Q: What is the target, and where does the binder sit?

A: It is an HTH hxlR-type domain-containing protein from Pseudomonadota. The site is mostly helical, with hydrophobic and charged patches, and a 64-residue minibinder lays two helices against it. All structures and outcomes here are computed predictions, with nothing measured in a lab.

Q: Here is the target sequence: MDVPASNRLADRMQRGDVFAPRCPSREVLKHVTSTWGVLILIGLRGGTLRFSELRRKVAGVSERMLAQTLQQLEGDGLLVRRSYPVVPPHVEYSLTPLGEEAAVRVEALTDWIEDRLPSLVKT

And here is the starting binder: SRLMTDEEIYRAFNILFAEIKKAWVARGKRKGATDEEIQSGLDDLEEIKQTLIIALIRRAKRNQ

Computed backbone of the complex, before any changes:
């Protein structure tokens, strides 16, 4: 019958329509588990970084891939880009509160895998 | 600290993701998802596995 729109949204998110193609939660998961998404999220845990500083910290990433991945993560609400009106101008990136939650969990996952990897391959 | 080969990383992820894919299929059947919906998630899991493997390989080599 009539369920308020806010409750219906919360019900969908709680039940999770994870089986629908292009589910937003699955798209975000793919972004945060992507090669550069993992490394960018971990790299920004240390604080706000300029584009060039982040590129150096995420060794091997091209400017194109770094920019593309930053745009994806920004669109997901996991980081913010801040432009400063100074000369020369510069752009900084930092995690949102949600992005920090994701980065903590991504780093814990990678640490756990690296720590337990020898045990995994032996069985 | 022991060096991890690319082959060992791939093997560990294949083992891990085989179990994850089994759980995804079982949950999908329990929730009444269609075969197509289940398969789309399996495709996503394969993509995630591949990109995570590459991320870990790069991170591990930096630590060598």
């Amino acid at each position: 019958m009539d369920v308020p729109a806010s409750n219906r949204l919360a019900d969908r998110m709680q039940r999770g329509d994870v089986f629908a193609p292009r589910c937003p939660s699955r798209e975000v998961l793919k972004h945060v588990t992507s090669t550069w998404g993992v490394l960018i999220l971990i790299g920004l845990r240390g604080g706000t970084l300029r584009f060039s500083e982040l590129r150096r910290k995420v060794a091997g990433v091209s400017e194109r891939m770094l920019a593309q991945t930053l745009q994806q993560l920004e669109g997901d609400g996991l980081l913010v880009r801040r432009s400063y009106p100074v000369v020369p101008p510069h752009v900084e990136y930092s995690l949102t509160p949600l992005g920090e939650e994701a980065a903590v969990r991504v780093e814990a996952l990678t640490d756990w895998i690296e720590d337990r990897l020898p045990s995994l391959v032996k069985t | 600290s022991r060096l991890m080969t690319d082959e060992e990383i791939y093997r560990a992820f294949n083992i891990l993701f085989a179990e994850i894919k089994k759980a995804w299929v079982a949950r999908g059947k329990r929730k009444g998802a269609t075969d197509e919906e289940i398969q789309s998630g399996l495709d996503d899991l394969e993509e995630i596995k591949q990109t995570l493997i590459i991320a870990l390989i790069r991170r591990a080599k930096r630590n060598q």

What does R58->I do in the binder's second helix?

A: It is predicted to boost binding and is carried forward. Arginine rests against target W36, while isoleucine reaches both W36 and L39, suggesting that a branched hydrocarbon suits this hydrophobic patch. Binder E47 also loses its salt bridge to target K30.

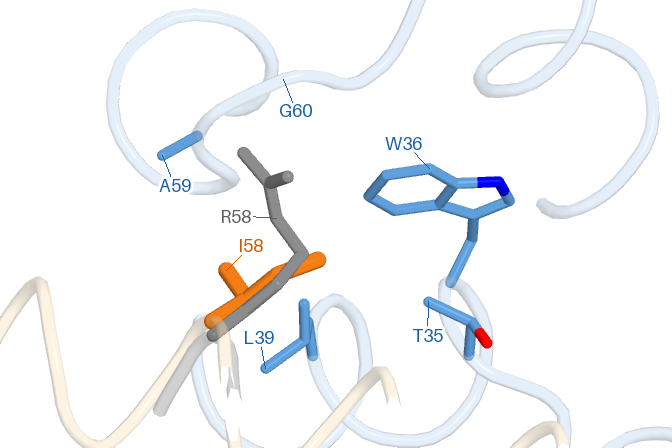
Binder R58->I near target W36 and L39, with the old side chain gray, the new one orange and target residues blue. These views use one predicted model apiece and draw its polar contacts as dashes; some don't hold up in repeat predictions, and the text doesn't count them.

Q: What about shortening binder E37 with E37->D?

A: The variant ranks about level with the best design so far, so E37 stays. Glutamate lies against target F19, whereas aspartate only grazes F19, P21 and R26. The closer contact seems to matter little.

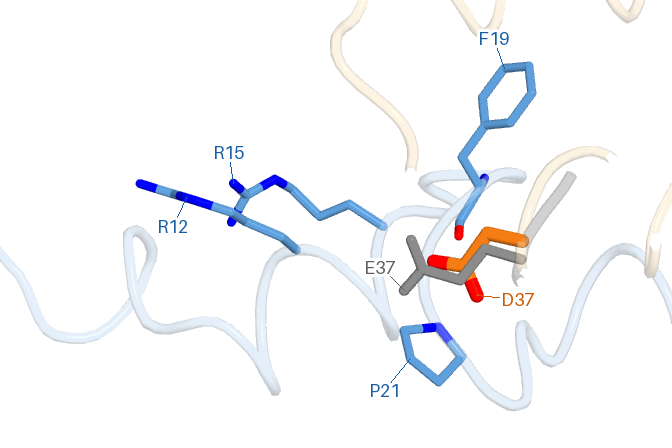
Binder E37->D with target R12, R15, F19 and P21.

Q: And E47->S, midway along that helix?

A: It ranks lower. Glutamate brushes target K30, and serine keeps no lasting contact. A negative charge near that lysine may help even without a salt bridge.

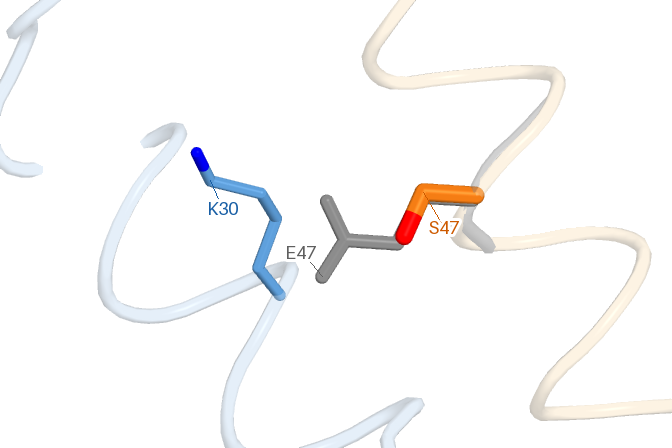
Binder E47->S beside target K30.

Q: How does R59->N fare, near the helix's end?

A: It is predicted to diminish binding sharply. Arginine forms salt bridges with target E107, D111 and E114 and a hydrogen bond with T110. The variant cannot be placed reliably, but a short, neutral asparagine presumably cannot serve that acidic cluster.

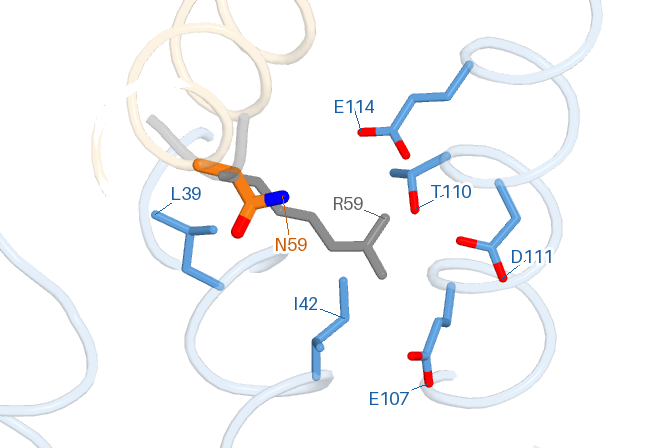
Binder R59->N with target E107, T110, D111 and E114.

Q: What if binder position 47 stays acidic, with E47->D?

A: This also ranks below the best design so far. Aspartate loses the light contact with target K30, so reach may matter as well as charge. Both replacements here also loosen binder T51 against target T35, another possible cause.

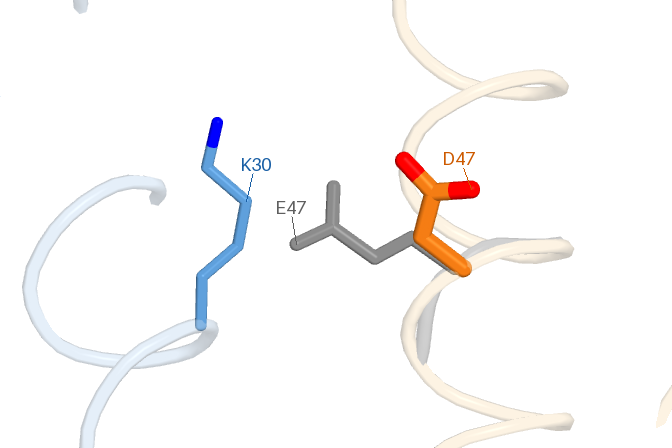
Binder E47->D beside target K30.

Q: What happens with I15->T in the binder's first helix?

A: The ranking is essentially unchanged, and I15 stays. Isoleucine touches target V121, while the smaller, more polar threonine has no regular partner. That contact appears dispensable.

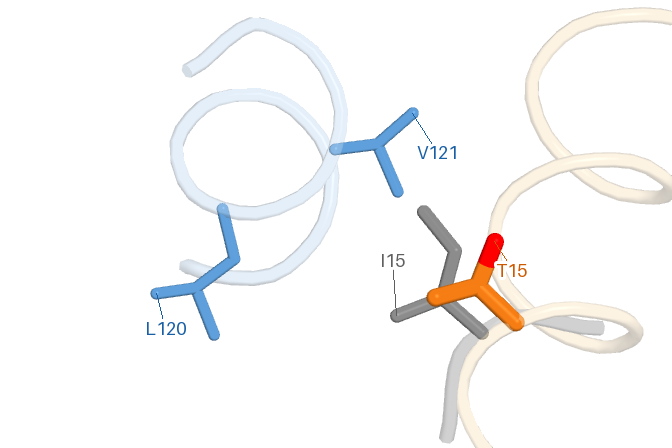
Binder I15->T near target L120 and V121.

Q: And a hydrophobic replacement, R59->I?

A: It ranks far lower. No dependable arrangement of the complex emerges, and isoleucine cannot reproduce arginine's salt bridges or its hydrogen bond to target T110. With asparagine faring similarly, the likely need is a long, positive side chain.

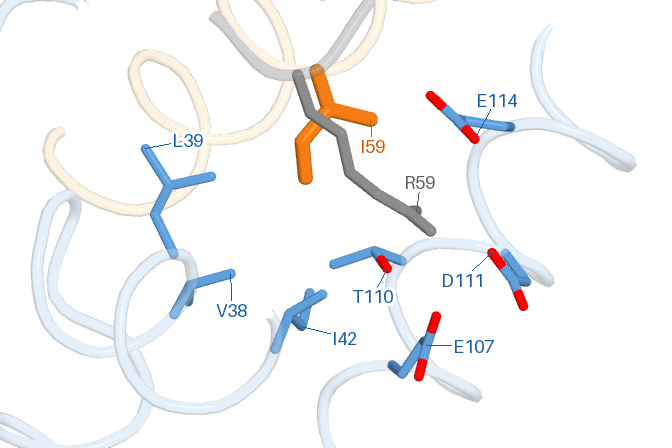
Binder R59->I with target I42, E107, T110, D111 and E114.

Q: What does I48->Q do in the second helix?

A: A large drop in binding is predicted. Isoleucine nestles against target L29, K30 and T33. The variant's placement is too uncertain to read contacts from, but burying a polar amide in that spot is probably costly.

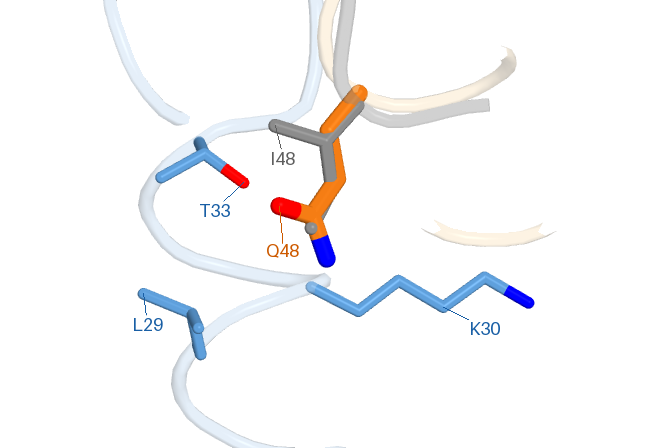
Binder I48->Q among target L29, K30 and T33.

Q: How about S40->N, earlier in that helix?

A: That variant ranks far lower. Serine hydrogen-bonds to target R26 through both its backbone and its side chain. Asparagine loses those bonds and merely skims target P21 and R26, perhaps because its larger amide cannot match the hydroxyl's geometry.

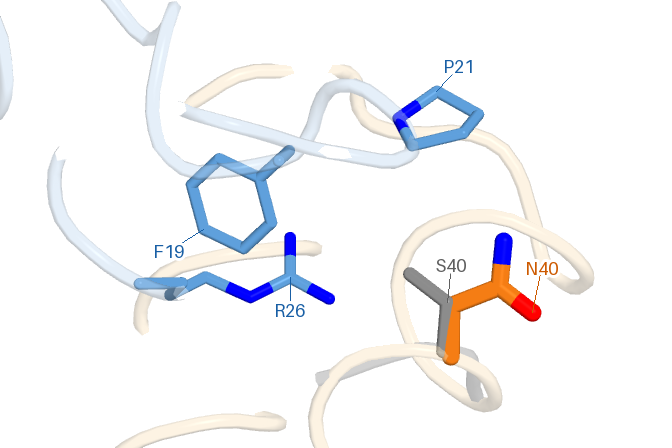
Binder S40->N with target F19, P21 and R26.

Q: What about F13->L and T51->G together, one in each binder helix?

A: The pair is predicted to boost binding and joins the best design so far. Leucine keeps phenylalanine's contact with target I113. Glycine retains the backbone hydrogen bond to target T35 but gives up threonine's bond to the T33 backbone and its contacts with S34 and T35. Less bulk may let the helix settle better, though neither replacement can be credited alone.

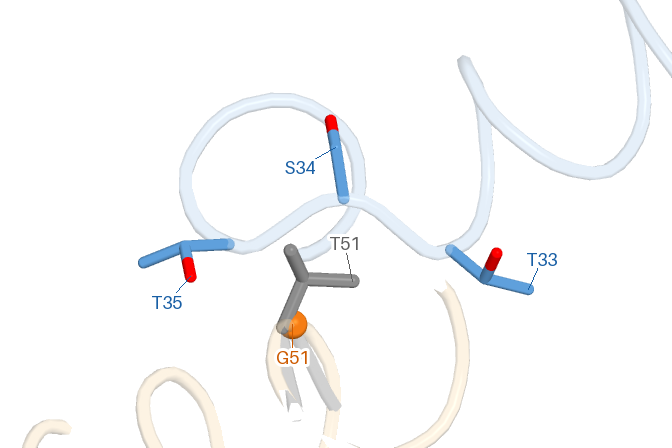
Binder T51->G with target T33, S34 and T35.

Q: And W24->F in the first helix, with G32->D in the connecting loop?

A: Together they rank lower. Tryptophan spans target V18, F19 and R26, while phenylalanine reaches only F19. Binder position 32 has no stable target contact either way. The smaller ring is a plausible cause, but losing a flexible loop glycine could also contribute.

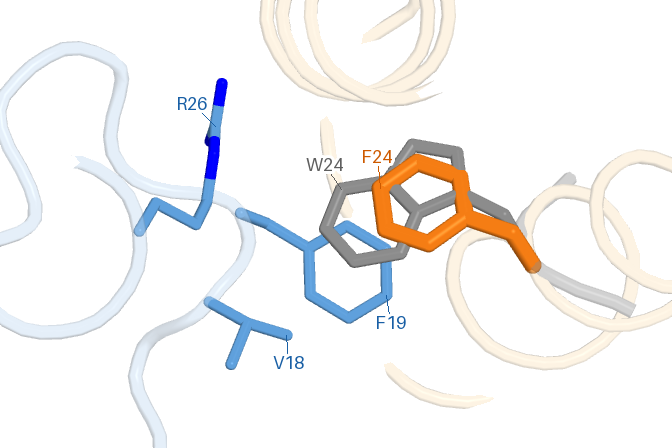
Binder W24->F with target V18, F19 and R26.

Q: How does S40->V compare?

A: It is predicted to diminish binding. Valine leans on target P21 but has no hydroxyl, and the hydrogen bonds to R26 disappear. The hydrophobic contact apparently does not repay that loss.

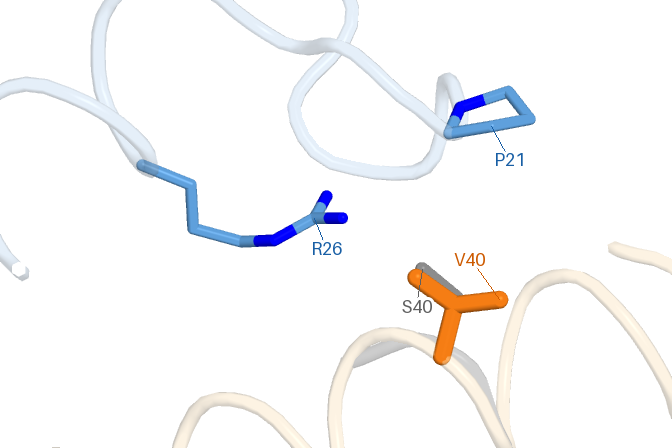
Binder S40->V near target P21 and R26.

Q: What comes of I54->G in the second helix?

A: It ranks higher and is kept. Isoleucine sits against target T35, which glycine hardly reaches. Binder L52 gains a backbone-to-backbone hydrogen bond with target T33, while binder R62 loses its bond to the target's K57 backbone. Glycine usually destabilizes helices, so a closer backbone approach may outweigh that cost here.

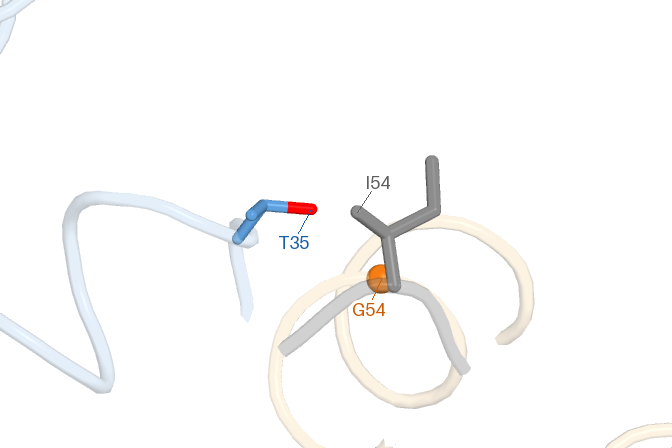
Binder I54->G beside target T35.

Q: And a long, charged side chain, with S40->R?

A: The variant ranks lower. Arginine contacts target P21 and forfeits serine's hydrogen bonds to R26, although binder R62 regains its bond to target K57. Asparagine, valine and arginine differ chemically, yet all lose the R26 bonds, making that the likeliest shared cause.

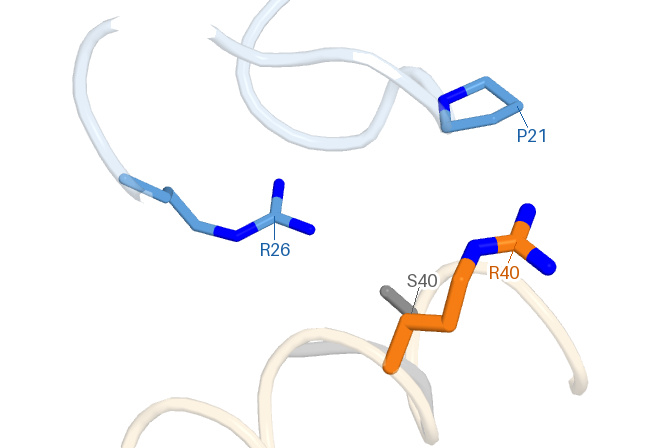
Binder S40->R near target P21 and R26.

Q: What about K31->E with R62->M, at the ends of the binder's helices?

A: They are predicted to boost binding, and both are carried forward. Binder position 31 only grazes target F19, before and after. At 62, methionine rests on target A59, replacing arginine's faint contact with the like-charged K57. Binder R59 regains a salt bridge to target E107, while it and binder A55 lose contact with target L39. Methionine's contact may help, but the two effects cannot be separated.

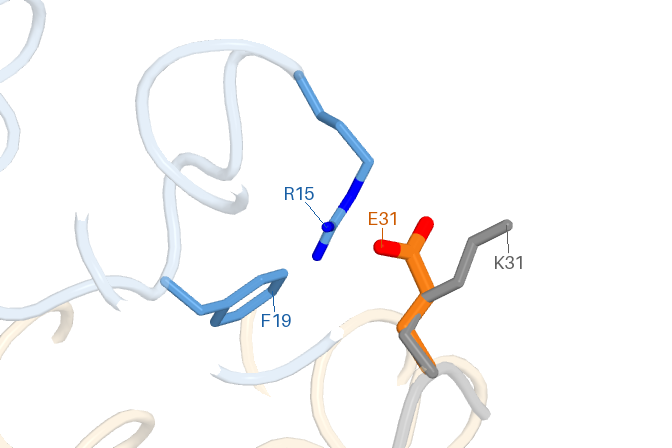
Binder K31->E near target R15 and F19.

Q: What does G51->N do?

A: It ranks lower, so glycine stays. Asparagine keeps the backbone bond to target T35 and adds contact with S34, but binder L52 loses its backbone bond to target T33 and its contact with L109. A side chain here may hold the helix away, which would also fit the earlier result with threonine.

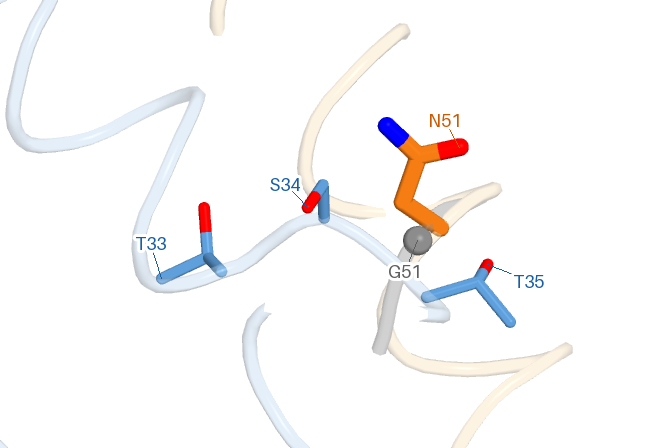
Binder G51->N with target T33, S34 and T35.

Q: Which design ranks highest overall?

A: The one combining F13->L, K31->E, T51->G, I54->G, R58->I and R62->M. It ranks far above the start, and its interface is predicted with confidence.

Its sequence is: SRLMTDEEIYRALNILFAEIKKAWVARGKREGATDEEIQSGLDDLEEIKQGLIGALIIRAKMNQ

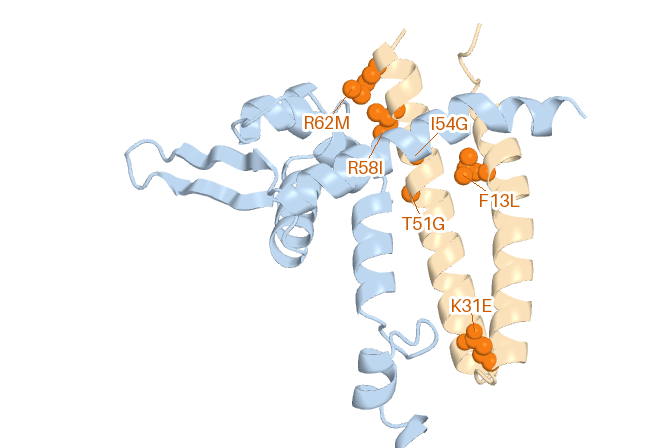
The whole final complex, with the target pale blue, the binder pale orange and side chains that differ from the start as orange spheres.

Q: So what does this target want from a binder?

A: The predictions favor a second helix anchored by serine at 40 for target R26, a hydrophobic isoleucine at 48 for target L29, K30 and T33, and arginine at 59 for the target's acidic E107, D111 and E114. Binder D44 also pairs with target R26 and K30, though no variant tests it.

They also favor glutamate at binder position 47, glycine at 54 beside target T35, and a hydrophobic residue at 58 against target W36 and L39. Glycine outranks asparagine at 51. Tryptophan at 24, leucine at 13, glutamate at 31 and methionine at 62 have support only from paired replacements. The changes to avoid, by these predictions, are removing the charge at 59, making 48 polar, enlarging 40, shortening 47, and adding bulk where the helix crosses target T33 to T35.